Tuning a nanobody against phosphopantetheine adenylyltransferase

The target is phosphopantetheine adenylyltransferase, a bacterial enzyme of coenzyme A biosynthesis, here from the Terrabacteria group. The site is a patch of helices and neighboring loops, with nonpolar side chains set among glutamines and glutamates.

Target sequence: MRALFPGSFDPVTQGHQDVLRRAALLFDEVVVCVMSNPNKSGRFPVAERLELLRAAATDLSNVTVDSHTGGLLVDYCRDRGIDVVIRGVRGGADLDYELPMARMNHELAGVETFFIAADPSLAHISSTLVTTMNQQGRVPER

Starting nanobody: QVQLVETGGGLVQPGGSLRLSCTASGFTGKIFAYTWYRQAPGKQRELVAVIITSTGSTNYTDSVRGRFTISRDNTKNMVYLQMNSLKPEDTAVYYCNVGFSDSWGQGTQVTVSS

Predicted starting complex, target first:
């Protein structure tokens, strides 16, 4: 089973690294992908985000690092043979933003979403996703 | 729990030098990056320098490039910031961080004044 961990990773955090490590233990392959909005510059250039993300994944042999600009998440999943999308959540507020997107991706393309309960003492995985979902170029773009 | 202890701050004249040290403990997992931030009174905390542990690659904010050097001890969870040619605008509380985390120490005060 091949999983996708999408986000802006601007930059990647300790919390993102924790979720990625736990996902890599559960799935045969994990693609961690910087999803960028063509209408918005991030805090870090995509090249720097990728360098940091590769460093965070250095000891995870089944993890591939990728980037993608624009388009729909479900099309990326189809094109790359992704079975599952992984999101980290800390609590109910995160789910308020995550659940509508997960339902839409399932309706559009049958993509399933796995939620990993993020350690609340670690970095803001949900904040990264909330930023992505609230933008027009969000990772799933309709 | 993650603990970050910054040391090495002080009062220095313009053009002077200081070396900051940071000890990180309680971090679970592999530390992939060390950073230094600073916060001047009434301003937001800003990233100053980053070092990537796997490659040794470094980067700096433009205002300190060529004057500050981030480094680490490969045998310890320690990170340093060598600050040369200090200017009054470098006056701030300096914080280290690991893995771009939400864990912060008390910081160390750097004051540059004549």
């Amino acid at each position: 089973m091949r999983a996708l961990f999408p986000g802006s990773f601007d930059p990647v955090t300790q919390g993102h690294q924790d979720v990625l490590r736990r996902a890599a233990l559960l799935f045969d392959e994990v693609v961690v992908c910087v999803m960028s909005n063509p209408n918005k510059s991030g805090r870090f250039p995509v090249a720097e985000r990728l360098e940091l993300l590769r460093a965070a994944a250095t000891d995870l042999s089944n993890v591939t690092v990728d980037s993608h600009t624009g388009g729909l998440l479900v099309d990326y999943c189809r094109d790359r043979g992704i079975d599952v999308v992984i999101r980290g959540v800390r609590g109910g507020a995160d789910l308020d933003y995550e659940l509508p997107m997960a339902r839409m991706n399932h309706e559009l393309a049958g993509v399933e979403t796995f939620f990993i309960a993020a350690d609340p003492s670690l970095a803001h995985i949900s904040s990264t996703l909330v930023t992505t979902m609230n933008q027009q170029g969000r990772v799933p773009e309709r | 729990q993650v603990q970050l202890v910054e040391t090495g701050g002080g009062l220095v004249q313009p053009g002077g030098s200081l070396r900051l040290s940071c000890t990180a403990s309680g971090f679970t997992g592999k530390i992939f990056a060390y950073t230094w931030y600073r916060q001047a009174p009434g301003k937001q905390r800003e990233l100053v320098a980053v070092i990537i542990t796997s490659t040794g690659s470094t980067n700096y904010t433009d205002s300190v490039r060529g004057r500050f050097t981030i480094s680490r001890d490969n045998t310890k969870n320690m990170v340093y910031l060598q600050m040369n040619s200090l200017k009054p605008e470098d006056t701030a509380v300096y914080y280290c961080n690991v893995g771009f985390s939400d864990s912060w120490g008390q910081g160390t005060q750097v004051t540059v004044s004549s």

Residues are numbered sequentially along each chain, without an antibody numbering scheme. Every structure and binding effect here is a computed estimate that experiments would have to confirm. Each variant is built on the best design so far, called the baseline, and substitutions always refer to the binder.

1. T55A/N59K/S101H spans CDR2 and CDR3. T55 grazes target E51, N59 hydrogen-bonds to target E48, and S101 rests against target Q14. The variant is predicted to be a comparable hit, and the baseline stays. A55 on the binder has no steady partner, K59 forms a salt bridge with E51, and H101 joins D102 against target A123. Gains and losses may simply cancel.

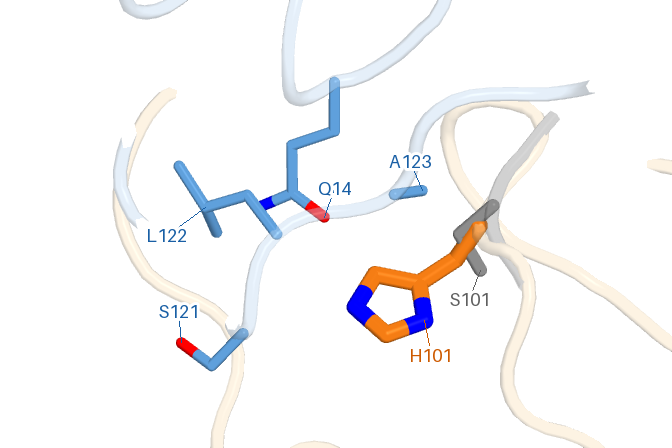
S101H near target Q14 and A123, with the old binder laid onto the new pose; in close-ups the old side chain is gray, the new one orange and the target's residues blue. Dashes in these pictures mark polar contacts in a single prediction; the text follows the consensus of the predictions, so the two can differ.

2. F100Y adds a hydroxyl to the CDR3 ring that lies against target P11, T13 and L52. The prediction flags this as probably far looser than the baseline, and it is dropped. No reliable pose emerges. A snug, largely nonpolar site may have neither room nor a partner for the hydroxyl.

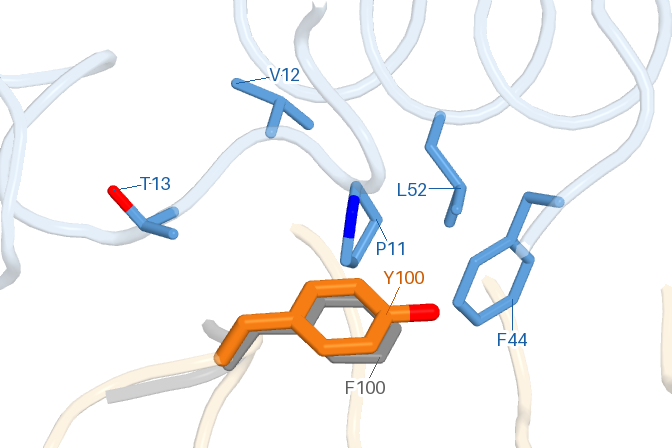
F100Y overlaid on the earlier pose, among target P11, T13, F44 and L52.

3. A33S/I52T/G99N alters all three CDRs. A33 brushes target L52, I52 sits against target E51 and L52, and G99 makes a backbone-to-backbone hydrogen bond with target Q14. With these substitutions the binder is predicted to bind more avidly, and this becomes the baseline. The pose shifts, and N99 keeps the backbone bond while adding a hydrogen bond to target Q17. Binder K30 reaches target D59, and binder T55 bonds to E51, while S33 and T52 make only glancing contact. The new amide at 99 is a plausible contributor, though its effect is not isolated.

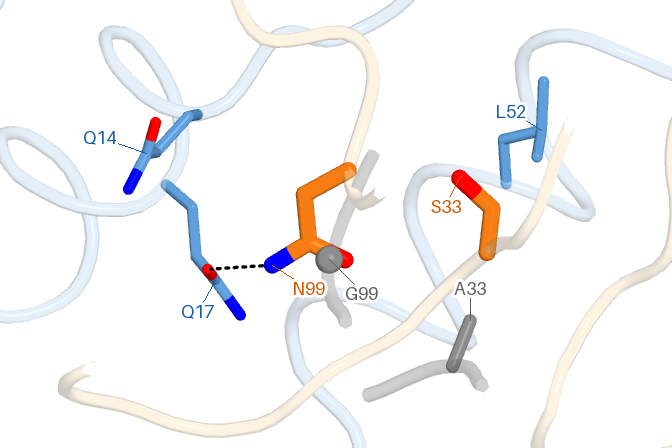
G99N and A33S with target Q14, Q17 and L52.

4. T52P/S57T/N99I replaces T52, which skims target E51, L52 and A55; S57, which hydrogen-bonds to E51; and N99, bonded to target Q14 and Q17. Assuming the binder acquires all three, the complex is expected to be far less stable, so the baseline holds. The variant has no dependable placement. Isoleucine cannot reproduce the side-chain bond to Q17, and proline may distort CDR2.

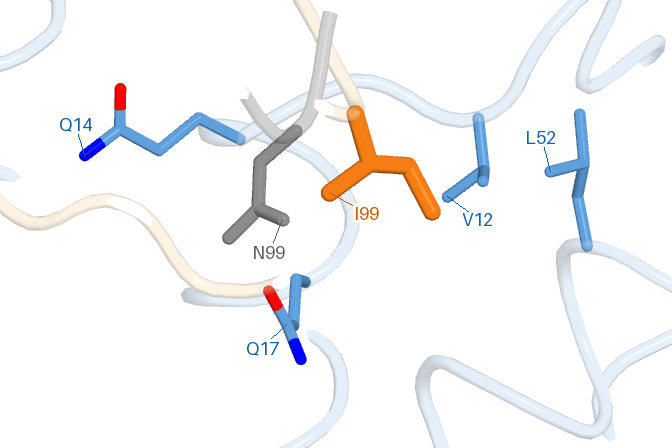
N99I beside target Q14 and Q17.

5. T52F/S54T enlarges two CDR2 residues: T52, lightly touching target E51, L52 and A55, and S54, which leans on that same alanine. The prediction is a much weaker hit, and it is set aside. With no trustworthy pose, the cause is uncertain, but a phenyl ring at 52 is the bigger change and could crowd the helix.

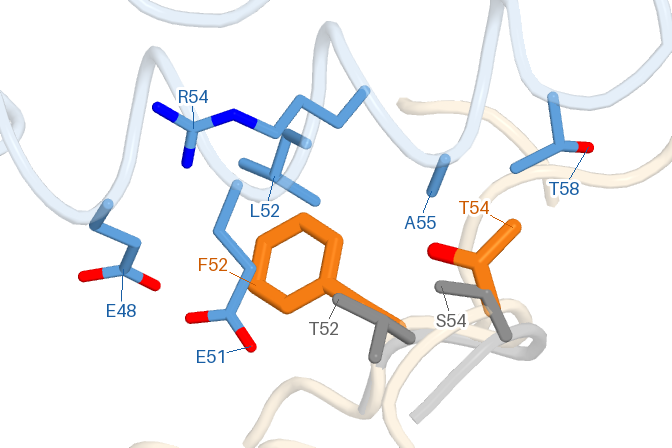
T52F and S54T overlaid on the earlier pose, facing target E51, L52, A55 and T58.

6. T52I/S101G/D102S restores isoleucine at the lightly engaged position 52 and trims S101 and D102, which touch target Q14 and H124 respectively. Predicted binding is far looser, and nothing carries forward. The model finds no convincing arrangement. Since the starting design accommodates I52, suspicion falls on CDR3, where glycine adds flexibility and serine removes a charge.

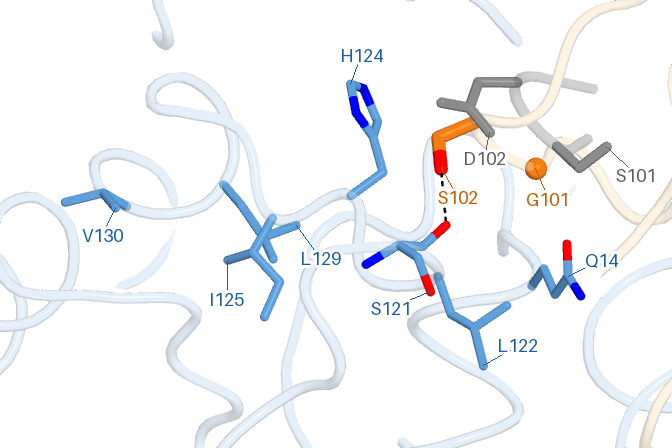
D102S and S101G near target Q14, H124 and L129.

7. F100W puts a larger aromatic in place of F100, which in this baseline contacts target P11, T13, F44 and L52. The binder is predicted to bind far less avidly, and phenylalanine stays. The pose becomes uncertain. As with tyrosine, the side chain may be too big for the space.

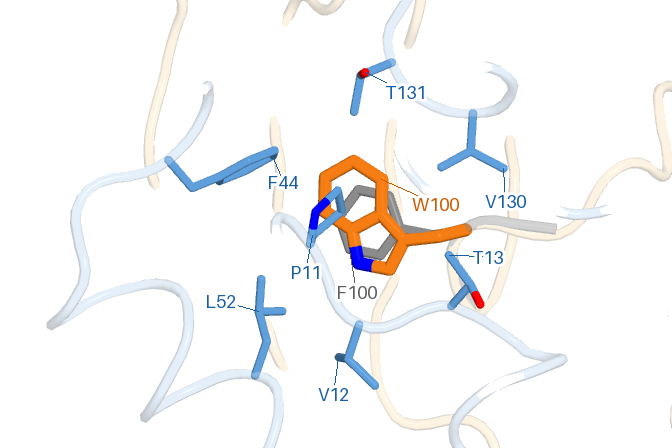
F100W overlaid on the earlier pose, with target P11, T13, F44 and L52.

8. F32G/S57G removes two side chains. F32 in CDR1 covers target V12, Q17, A55 and A56, and S57 bonds to target E51. The modelled complex is much less stable, leaving the baseline unchanged. No credible pose remains. Giving up both a broad nonpolar contact and a hydrogen bond is a likely explanation.

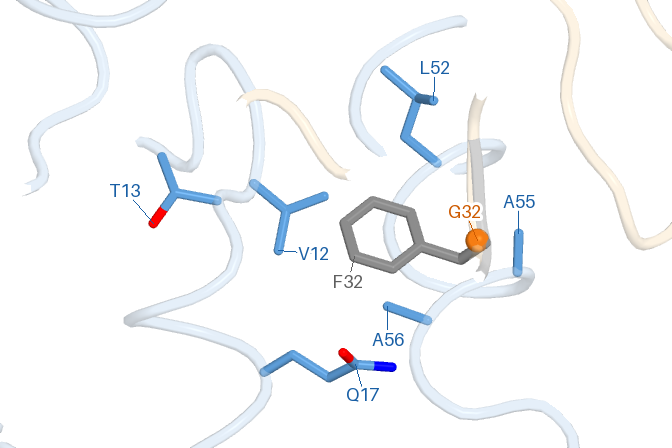
F32G overlaid on the earlier pose, opposite target V12, Q17, A55 and A56.

9. T55S/S57N/S101L changes T55 and S57, both hydrogen-bonded to target E51, along with S101 beside target Q14. This is computed to be a far weaker hit and is not kept. Its placement is unresolved. Serine and asparagine can still donate hydrogen bonds, so their geometry may be at fault, or leucine may be too bulky beside Q14.

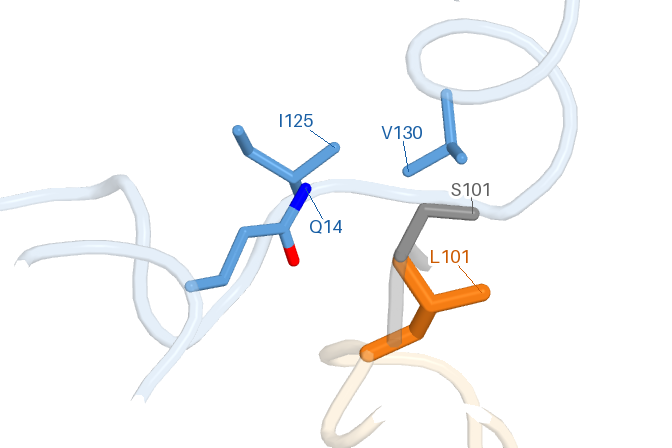
S101L near target Q14, I125 and V130.

10. V50A/N59A/D102E involves V50, which grazes target E48; N59, which lies against that glutamate and bonds to it; and D102, against target H124. The prediction flags the variant as probably much looser, so the baseline stands. It yields no reliable pose. Alanine at 59 cannot bond to E48 through its side chain, but the other substitutions could matter as much.

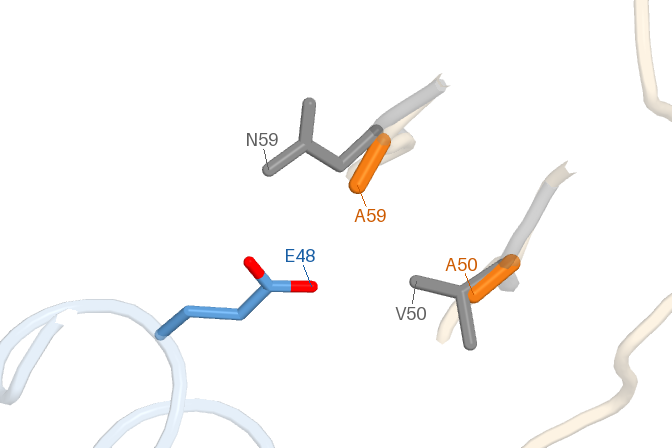
N59A and V50A overlaid on the earlier pose, next to target E48.

11. V50N makes a polar residue of the CDR2 valine that only brushes target E48. With it, the binder is expected to bind much less avidly, and valine is retained. The complex cannot be modelled with confidence. So slight a contact does not explain the result; valine may instead support the nanobody's own structure.

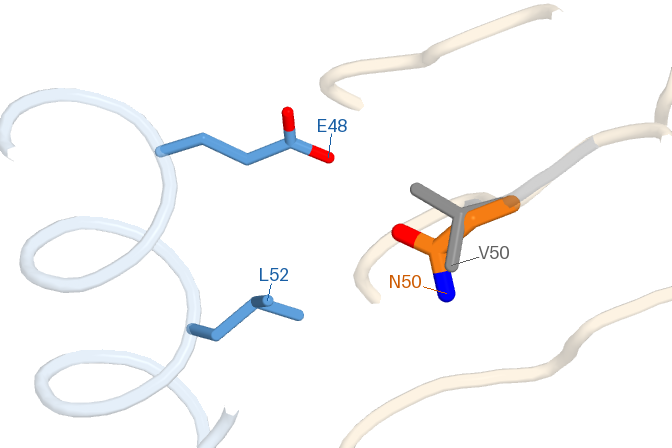
V50N overlaid on the earlier pose, near target E48 and L52.

12. F32R/S57Q swaps the ring over target V12, Q17, A55 and A56 for a charged chain, and lengthens the residue bonded to target E51. The complex is predicted to be far less stable, and the pair is discarded. No clear pose results. Arginine seems ill suited to that mostly nonpolar patch, and glutamine may overshoot E51.

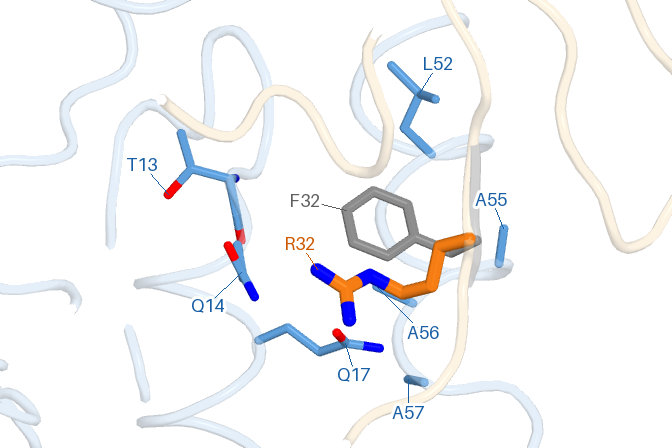
F32R overlaid on the earlier pose, with target Q17, L52, A55 and A56.

13. T52I/S54T pairs two substitutions seen separately above. T52 skims target E51, L52 and A55, while S54 rests on the alanine. The result is a stronger predicted hit and the new baseline. In a shifted pose, I52 settles against E51 and L52, and T54 reaches target T58 as well as A55. Modest added bulk probably fills the space along the helix. Both substitutions appeared in poorly rated variants, which shows how companions can obscure a residue's value.

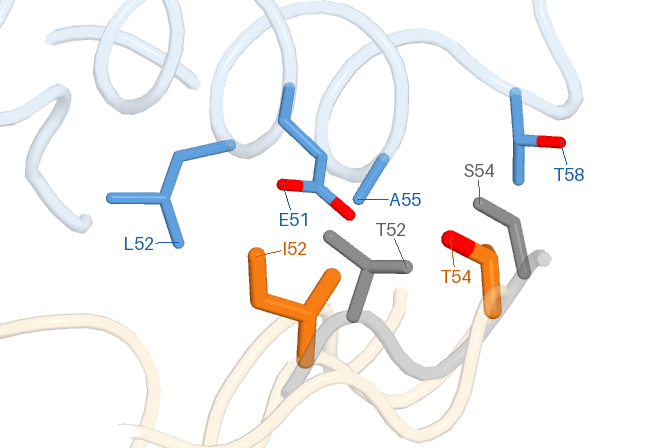
T52I and S54T against target E51, L52, A55 and T58.

14. G29F adds a ring in CDR1, where glycine scarcely touches target Q17. Binding is predicted to be tighter, and the substitution joins the baseline. F29 lies against target Q14, the pose adjusts, and F32 picks up target L52. The ring likely covers surface that glycine leaves open, and may help seat its neighbor.

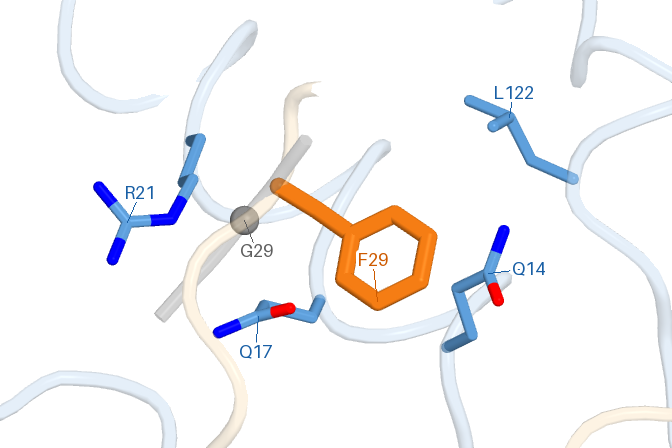
G29F near target Q14, Q17 and R21.

15. F100L exchanges the ring against target P11, T13, F44 and L52 for a branched nonpolar chain. The model predicts far less avid binding, so the baseline is kept. The binder adopts a different pose, with L100 touching P11 and T13 but not F44 or L52. Hydrophobicity alone appears insufficient without the ring's shape and reach.

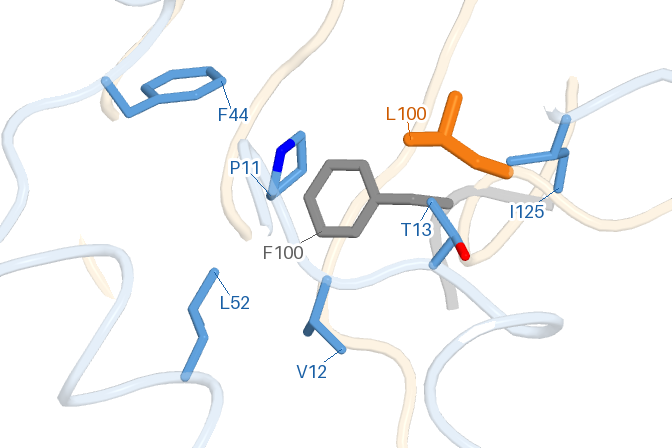
F100L with target P11, T13, F44 and L52.

16. F100V places a shorter branched chain at that same position, between target P11, T13, F44 and L52. The complex is expected to be much less stable, and the substitution is not adopted. V100 retains only the T13 contact and gains a backbone bond with target Q14. As the pose shifts, binder K30 loses its backbone bond to Q17, and binder T54 leaves T58. Underfilling this site seems to unsettle the other loops too.

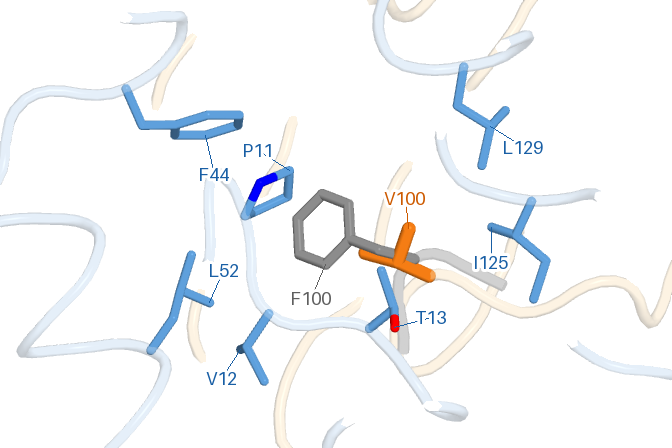
F100V among target P11, T13, F44 and L52.

The best design overall is variant 14, carrying G29F/A33S/S54T/G99N, with position 52 back at its original isoleucine. It is predicted to bind far better than the start, through a confidently modelled interface.

Final nanobody: QVQLVETGGGLVQPGGSLRLSCTASGFTFKIFSYTWYRQAPGKQRELVAVIITTTGSTNYTDSVRGRFTISRDNTKNMVYLQMNSLKPEDTAVYYCNVNFSDSWGQGTQVTVSS

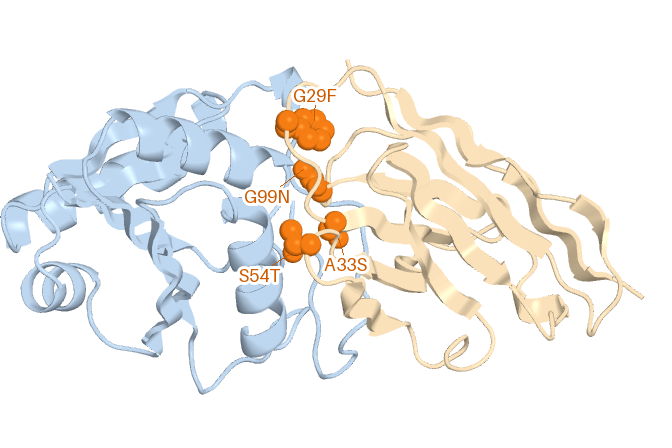
The whole final complex, with the target pale blue, the binder pale orange and side chains that differ from the start as orange spheres.

The predictions favor a binder with an aromatic core. Position 100 wants phenylalanine against target P11, T13, F44 and L52, since larger and smaller replacements all fare much worse. F32 covers target V12, T13, Q17, L52, A55 and A56, and F29 adds a useful contact with Q14. Along the target helix spanning E51 to T58, medium-sized branched residues are favored, with isoleucine at binder 52 and threonine at 54.

Around that core, the predictions favor compact polar side chains: N99 bonding to target Q14 and Q17, S57 to E51, and N59 to E48. The backbone of binder K30 also bonds to Q17, while framework L47 and W104 meet the target loop containing L129, T131 and M133. The clearest things to avoid are replacing F100 and putting asparagine at 50. Glycine or arginine at 32, proline or phenylalanine at 52, and changes to S57 also look risky, though those are seen only alongside other substitutions.